# Nanobody design against a Cryptophyceae bromodomain-containing protein

Target, a bromodomain-containing protein from Cryptophyceae: MSGQKSEWVKKCIGILKVLKNHKHGWVFSEPVDPVKLNIPDYLEIIKKPMDLGTVRTHLDNGTITNPEEFKTNVVLTFDNAMRYNPSNHDVHIMAKTLKEVRTRLVAKLPPVTITIP

Starting nanobody, numbered sequentially rather than by an antibody scheme: QVQLVESGGGLVQAGDSLRLSCAASGRSFSGYNMGWFRQAPGKERERVASILARSGSTDYADSVKGRFTISRDNAKRTLYLQMNTLKPEDTAVYYCAALTPYTEGYWGQGTQVTVSS

Folding the sequences together gives this model.
């Protein structure tokens, strides 16, 4: 149950590693802390916070159950940053770049094949 | 609203150690992911080391792993880079950065490190 990972999960973990190791990717590695950053409007604007560390945790604990959910949560991470930040801010530009990198990487995920007993 | 000032650069011999400091002014220092970057002539700026705001987790470029150590002191609002066993290929301008997914990124002006053989 807990000791074996499916092939698509292993590929998703590899994709996360590439994204985090990208020169801008480390910025997106853990959840927003609006209190420490003094941005009290963040949760009014961003309805579903997400980050690459939480994606990894959800892969490991089974909360993300298929490649489409993985793709959605990675895109959400970068879309949140682009939504909250003006287009001329460094972090908006970094998120846009990483979204493009993500697009190329997820195209390599195999189709999900489900055999129902 | 964060100003960053690097210090501690200079000319040293191969094998020497050097400690860089980055003094931050402004509130919310503890809420920023921090990093050290470097840029050698004719090369793109690369991440050398990073430390995450929430977890304190550190990461390093492969080229410096085991030789460089990033640390931060939130009470002193200071980021450090301890550089041991310096090599000529470590020669670069070193930059301190404060980055989050939700604000304009902040960068210092840089400090030159030159390592002679």
């Amino acid at each position: 149950m807990s000791g074996q990972k499916s092939e698509w999960v292993k590929k998703c973990i590899g994709i996360l590693k590439v994204l985090k190791n990208h020169k801008h990717g480390w910025v997106f590695s853990e959840p927003v802390d609006p209190v420490k950053l003094n941005i009290p409007d963040y949760l009014e604007i961003i309805k579903k916070p997400m980050d690459l560390g939480t994606v990894r945790t959800h892969l490991d604990n089974g909360t993300i159950t298929n490649p489409e959910e993985f793709k959605t949560n990675v895109v959400l991470t970068f879309d949140n940053a682009m939504r909250y930040n003006p287009s001329n801010h460094d972090v908006h530009i970094m998120a846009k770049t990483l979204k493009e990198v993500r697009t190329r990487l997820v195209a390599k995920l195999p189709p999900v094949t489900i055999t129902i007993p | 609203q964060v100003q960053l000032v690097e210090s501690g650069g200079g000319l040293v011999q191969a094998g020497d150690s050097l400690r860089l400091s980055c003094a931050a002014s402004g509130r919310s220092f503890s809420g920023y992911n921090m990093g050290w970057f470097r840029q050698a002539p004719g090369k793109e700026r690369e991440r050398v080391a990073s430390i995450l705001a929430r977890s304190g987790s550190t990461d390093y470029a492969d080229s410096v792993k085991g030789r460089f150590t990033i640390s931060r002191d939130n009470a002193k609002r200071t980021l450090y880079l301890q550089m041991n066993t310096l090599k000529p290929e470590d020669t670069a301008v070193y930059y301190c950065a404060a980055l989050t997914p939700y604000t304009e990124g902040y960068w210092g002006q840089g400090t030159q490190v030159t390592v002679s053989s």

All structures and effects here come from computation, not from experiment.

## 1. S28R

The binder's Ser28, in CDR1, hydrogen-bonds to the backbone of target Lys36 and rests against Leu37. The model suggests that S28R leaves affinity about where it was. Arginine keeps Leu37 and reaches target Asn38 but gives up the hydrogen bond, probably an even trade. The starting sequence remains the working design.

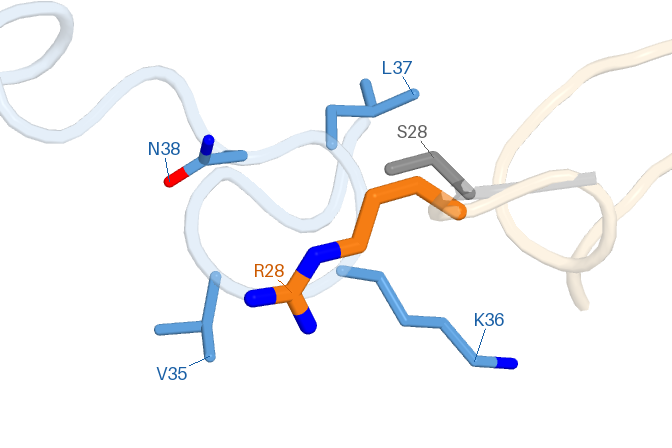
S28R near target Lys36, Leu37 and Asn38, with the old side chain gray, the new one orange and target residues blue. Throughout, dashed lines are the polar contacts of just the one model drawn; a bond that most other predictions lack is treated as absent in the text.

## 2. L99Y + P101Y + G105A

In CDR3, Leu99 touches target Trp26, Val27 and Met94. Pro101 lies against target Val27 and Phe28, its backbone bonded to Asn85, while Gly105 has no steady partner. The changes are predicted to be strongly affinity-reducing and are dropped. No reliable pose emerges. Tyrosine may overfill the proline's space, though the changes cannot be separated.

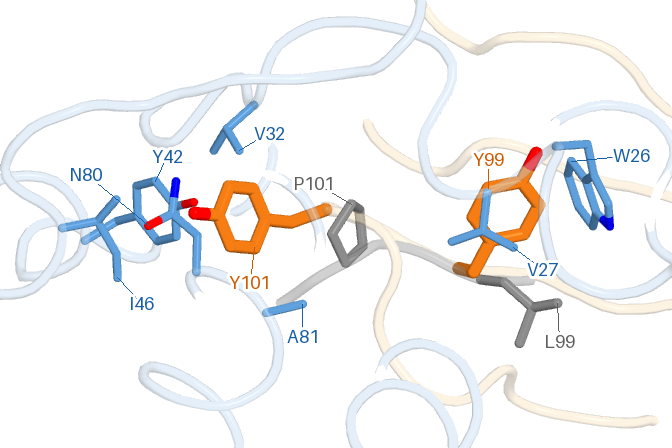
P101Y and L99Y laid onto the earlier pose, near target Trp26, Val27 and Tyr42.

## 3. S28T + L52S

Ser28 contacts target Lys36 and Leu37, and Leu52 in CDR2 leans on target Ser29 and Glu30. Under this pair, predicted affinity falls sharply, so neither is kept. The binding mode is uncertain, and there are no dependable contacts to show which change is responsible.

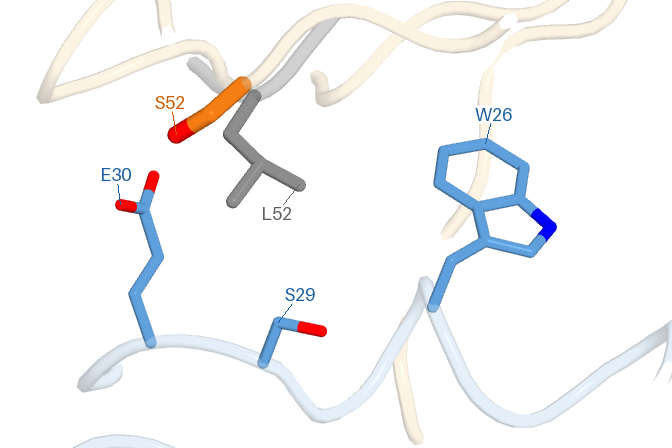
L52S superimposed on the earlier pose, beside target Trp26, Ser29 and Glu30.

## 4. A53D + S55K

Both CDR2 residues hydrogen-bond to target Glu30 through their backbones, and Ser55 also uses its hydroxyl. The model suggests that the pair leaves affinity lower than before, and it cannot place the binder with confidence. Aspartate may repel Glu30, and lysine, despite its complementary charge, may be too long to replace serine's close hydrogen bond. Both are discarded.

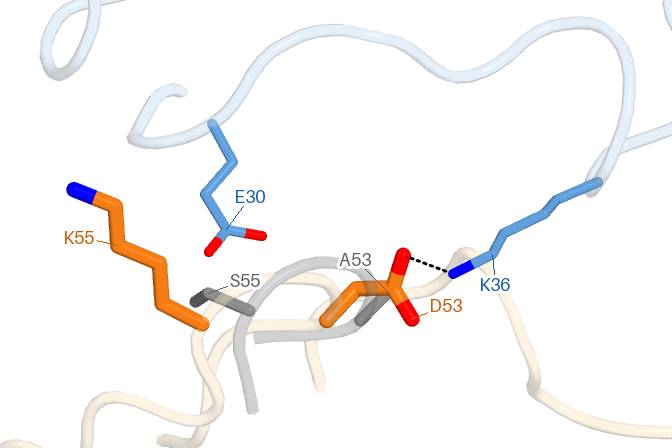
A53D and S55K with target Glu30 and Lys36.

## 5. N33S + L52G + L99G

Asn33 in CDR1 touches target Trp26 and hydrogen-bonds to the Val27 backbone. Leu52 meets target Ser29 and Glu30, and Leu99 covers Trp26, Val27 and Met94. The combination is computed to be roughly affinity-neutral and is not adopted.

Ser33 still touches Trp26, while the glycines only graze the target. Binder Arg47 gains a hydrogen bond to target Asn21 and binder Ala97 meets Trp26, which may compensate. Binder Glu104 also comes close to the like-charged target Asp90.

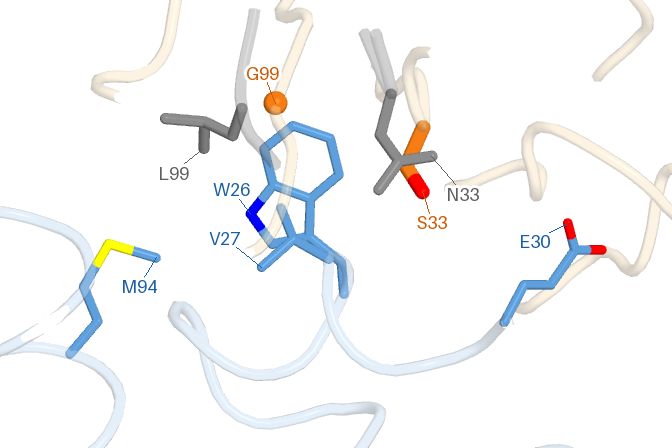
N33S and L99G near target Trp26, Val27 and Met94.

## 6. E104P

Glu104 in CDR3 rests against His89, in a target loop. Under E104P, predicted affinity goes up substantially, and this becomes the working design.

Proline keeps the His89 contact and forms a backbone-to-backbone hydrogen bond with target Asp90. Binder Trp107 also bonds to Asp90, and binder Tyr102 reaches target Ile46 and Asn80. Two effects plausibly combine: a negative charge disappears from beside an acidic residue, and proline's ring restrains CDR3 in a shape that fits.

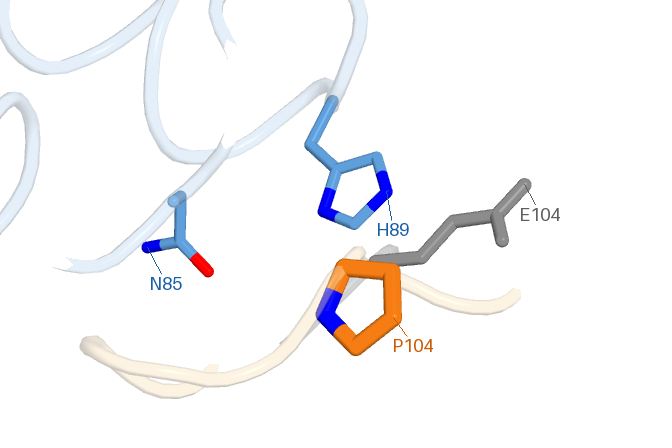
E104P beside target Asn85 and His89.

## 7. S50Y + G105A

Ser50 in CDR2 touches target Trp26, and Gly105 only brushes target Val91. The model suggests that the pair leaves affinity higher than before, so both are carried forward.

Tyr50 stays on Trp26 and Ala105 settles against target Asp90, although the bond from binder Trp107 to Asp90 is lost. An aromatic ring could cover tryptophan better, and alanine could steady the loop, but neither is tested alone.

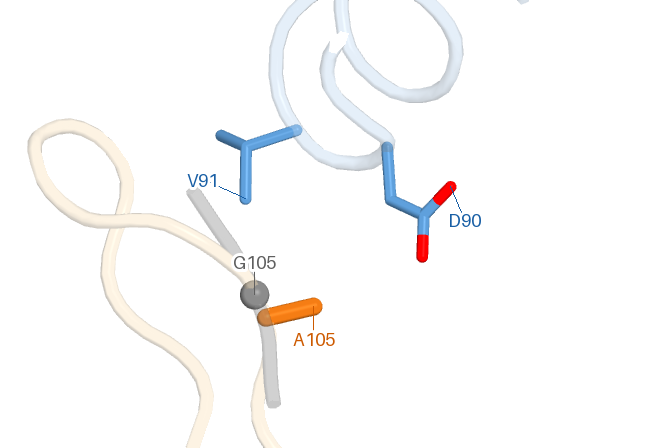
G105A next to target Asp90 and Val91.

## 8. L99F + Y102S

Leu99 now touches target Trp26 and Val27. Tyr102, also in CDR3, spreads across target Val32, Ile39, Tyr42, Ile46, Asn80, Ala81 and Tyr84. The pair is predicted to be about affinity-neutral, and the working design stands.

Phe99 extends to target Met94, while Ser102 retains only Val32, Tyr42 and Tyr84. Gains and losses may cancel, or tyrosine's broad footprint may contribute less than it appears to.

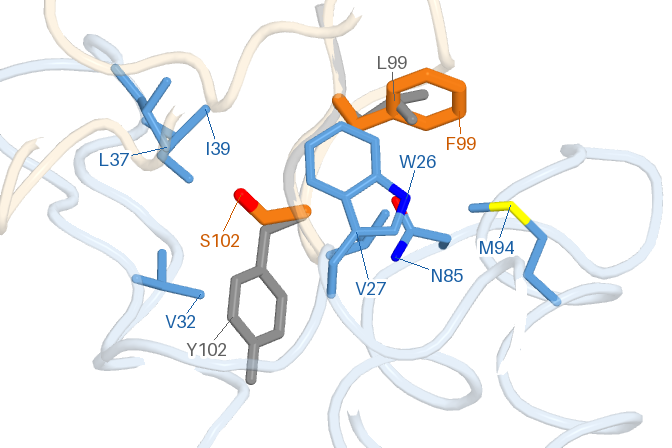
Y102S and L99F among target Trp26, Val32, Ile39 and Met94.

## 9. L99F + T100S + Y102S

The same changes at Leu99 and Tyr102 are joined by one at Thr100, the CDR3 residue against target Leu37. Under these changes, modelled affinity goes up, and all three enter the working design.

Ser100 still touches Leu37, and Phe99 and Ser102 sit much as in design 8. Binder Thr103 bonds to target Asn85 through its backbone, Pro104 regains target His89, and framework Arg47 bonds to the target's Lys23 backbone. Only T100S separates this from design 8, so it earns the credit in this background. Removing threonine's branching methyl may let the loop settle better.

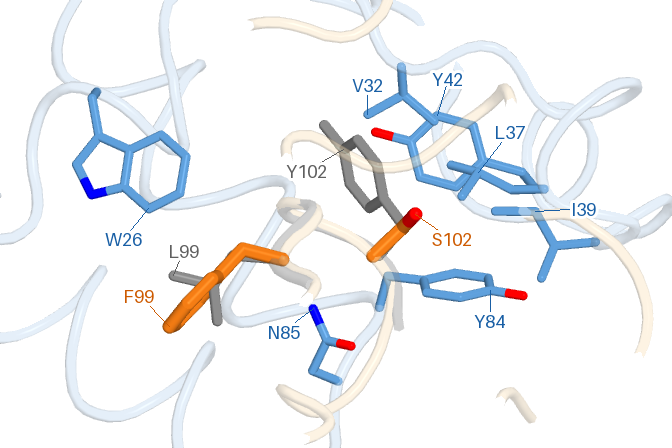
Y102S and L99F with target Trp26, Val32, Tyr42 and Tyr84.

## 10. R54S

Arg54 in CDR2 lies along target Glu30 and Pro31, with a backbone hydrogen bond to Glu30. The model suggests that R54S leaves affinity essentially unchanged, and it is not taken up. Serine loses the packing but keeps the bond, so the main chain probably matters more here than arginine's length or charge.

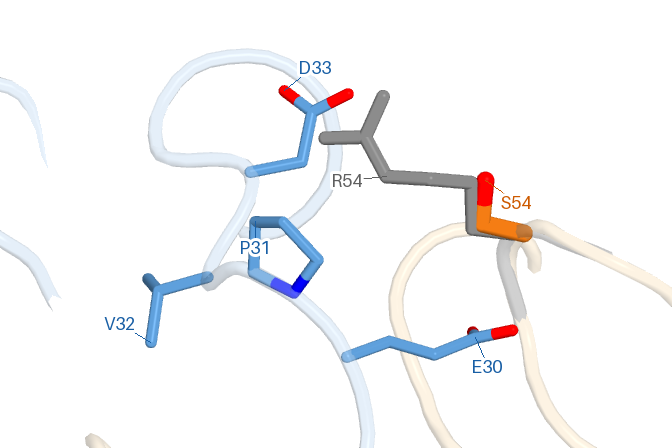
R54S near target Glu30, Pro31 and Val32.

## 11. L52E + S55Q

Leu52 rests on target Glu30, which Ser55 holds through its backbone and hydroxyl. The pair is computed to be severely affinity-reducing, with no trustworthy pose, and is set aside. As in design 4, an acid arrives beside Glu30 while Ser55 is lengthened, and either could disturb this site.

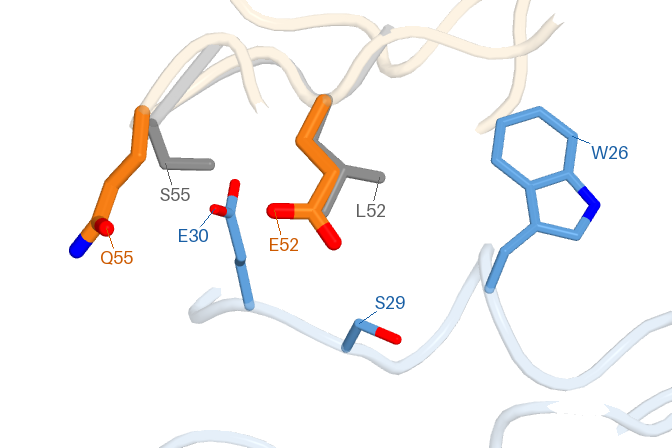
L52E and S55Q placed on the earlier pose, near target Ser29 and Glu30.

## 12. N33G

Asn33 touches target Trp26 and hydrogen-bonds to the Val27 backbone. Under N33G, predicted affinity drops steeply, so asparagine stays.

Glycine hardly reaches Trp26 and loses the bond, and binder Thr103 lets go of target Asn85. Serine was tolerated here in design 5, among other changes, without the Val27 bond. The problem may therefore be lost packing on Trp26 or glycine's flexibility, more than the bond alone.

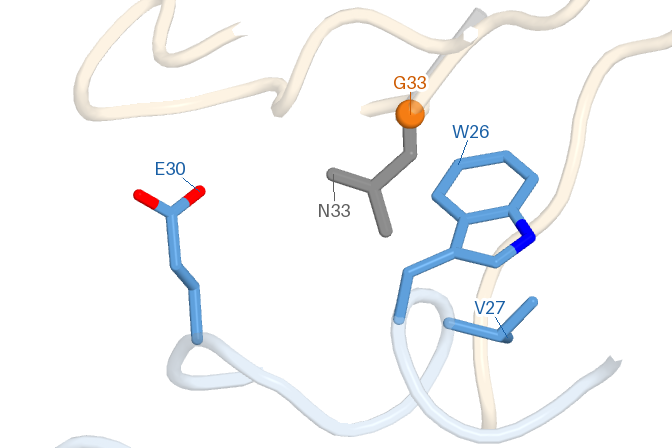
N33G beside target Trp26, Val27 and Glu30.

## 13. Y50S + S100T

Tyr50 contacts target Trp26 and Ser100 contacts target Leu37. The model suggests that restoring the starting residues leaves affinity lower than before, so the working design is retained. Both contacts persist, but binder Arg47 loses its bond to target Lys23. The result fits the preference for Ser100 seen in design 9, although Y50S could contribute.

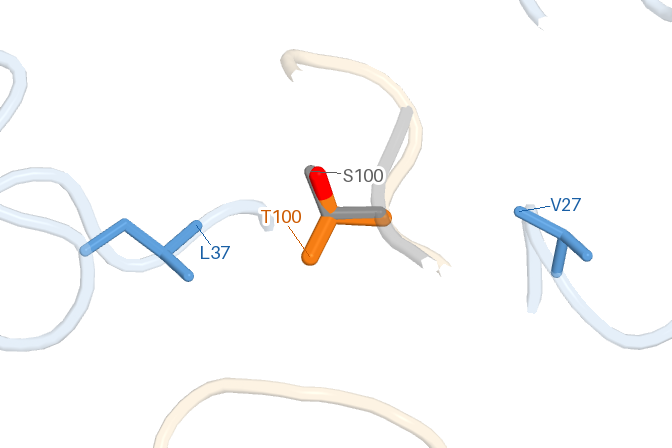
S100T with target Val27 and Leu37.

## 14. R27W + L52N + A105H

The binder's Arg27, in CDR1, has no steady contact. Leu52 touches target Glu30, and the Ala105 backbone bonds to target Asp90. The set is predicted to be heavily affinity-reducing and is dropped. Without a credible pose the cause is unclear, though histidine might crowd the approach to Asp90.

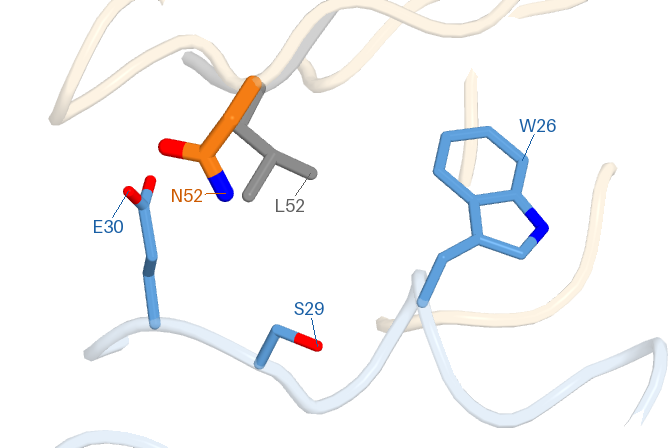
L52N overlaid on the earlier pose, near target Trp26, Ser29 and Glu30.

## 15. Y50S + A105G

Tyr50 sits on target Trp26, and Ala105 bonds to target Asp90 through its backbone. Under this pair, expected affinity holds about steady, and the working design is unchanged.

Gly105 keeps the bond, while Ser50 and framework Phe37 both touch Trp26. Undoing design 7 thus costs little now, suggesting that its benefit depends on the surrounding sequence. The Arg47 bond to target Lys23 vanishes here too, which points to S100T as the likelier liability in design 13.

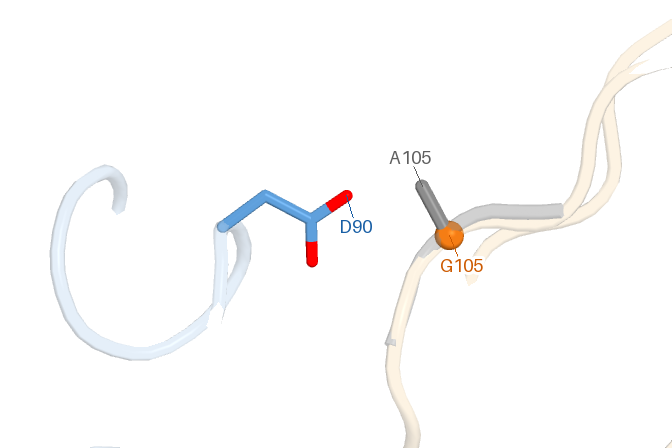
A105G beside target Asp90.

## 16. R27E + S100T + P104I

Arg27 has no stable partner, Ser100 touches target Leu37, and Pro104 touches target His89. The model suggests that these changes leave affinity far lower than before, and it finds no convincing pose. Restoring threonine while removing proline's restraint may unsettle CDR3, though R27E cannot be excluded. None is kept.

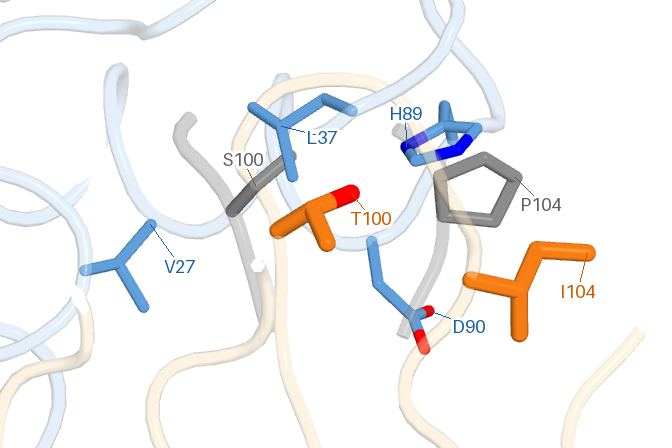
S100T and P104I near target Leu37, His89 and Asp90.

## 17. G35E + R54Y + A105E

Gly35 in CDR1 only skims target Trp26, Arg54 lies along target Glu30 and Pro31, and Ala105 bonds to target Asp90. The combination is computed to be strongly affinity-reducing and is discarded. The pose is unreliable, but Glu35 could be squeezed against Trp26 and Glu105 repelled by Asp90. The part played by Tyr54 is unknown.

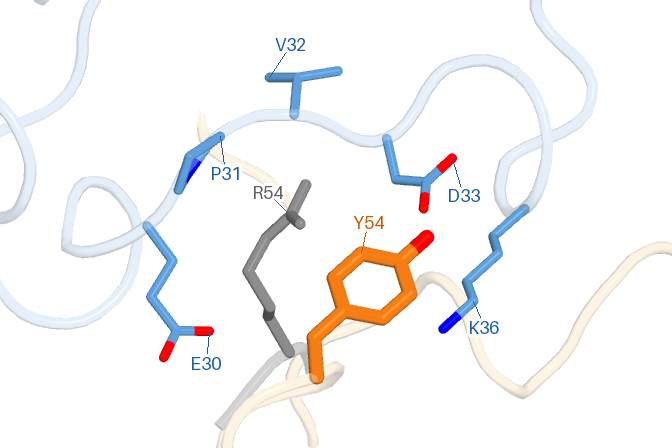
R54Y laid onto the earlier pose, near target Glu30, Pro31 and Asp33.

## 18. S28D + P101F

Ser28 touches target Leu37. Pro101 nestles among target Val27, Phe28 and Val32, its backbone bonded to Asn85. Under this pair, predicted affinity goes down sharply, with no dependable pose, and both are dropped. As in design 2, an aromatic ring at 101 may be too large or alter the backbone, but again it comes with another change.

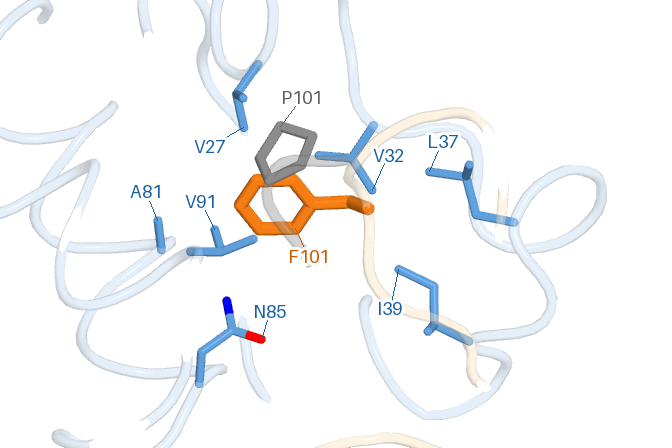
P101F among target Val27, Val32, Leu37 and Asn85.

## 19. S100T + S102Y

Ser100 contacts target Leu37, and Ser102 contacts target Val32, Tyr42 and Tyr84. The model suggests that the pair leaves affinity lower than before, so both serines stay.

Tyrosine reaches target Ile46, Asn80 and Ala81 again, yet binder Thr103 loses target Asn85 and Pro104 loses His89. A wider footprint at one position apparently does not make up for a less well seated loop.

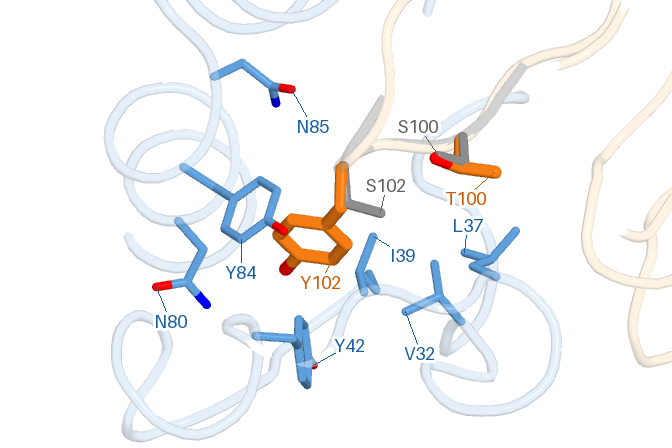
S102Y and S100T near target Leu37, Tyr42, Asn80 and Tyr84.

## What the predictions favor

The best overall is design 9, carrying S50Y + L99F + T100S + Y102S + E104P + G105A. Its interface is modelled with confidence, and its predicted affinity is far above that of the start.

Final sequence: QVQLVESGGGLVQAGDSLRLSCAASGRSFSGYNMGWFRQAPGKERERVAYILARSGSTDYADSVKGRFTISRDNAKRTLYLQMNTLKPEDTAVYYCAAFSPSTPAYWGQGTQVTVSS

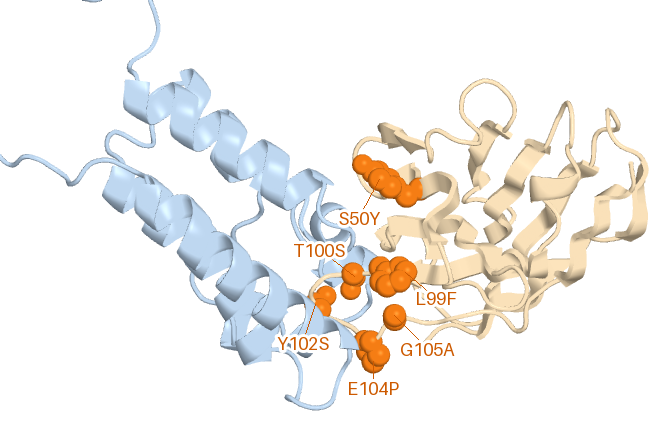
The final complex, with the target pale blue, the binder pale orange and side chains that differ from the start as orange spheres.

The predictions favor a compact, restrained CDR3. The clearest gain is proline replacing glutamate at 104, beside target His89 and Asp90. Serine is preferred to threonine at 100, against target Leu37. Pro101 is best retained, since it fills a hydrophobic patch while its backbone, like that of Thr103, bonds to target Asn85. Position 102 can be as small as serine, and 105 suits alanine or glycine.

Target Trp26 is covered by binder Asn33, Arg47, Tyr50 and Phe99. Position 33 appears to need a side chain, with small polar ones accepted, while the aromatics at 50 and 99 fit but are not shown to be essential. Target Glu30 is held by the CDR2 backbone and the hydroxyl of Ser55, with the side chain at 54 able to shrink.

The predictions argue against glycine at 33. Less firmly, because these changes came in combinations, they also disfavor acids near target Glu30 or Asp90, long side chains at 55, polar replacements for Leu52, and bulky residues at 101 or 105.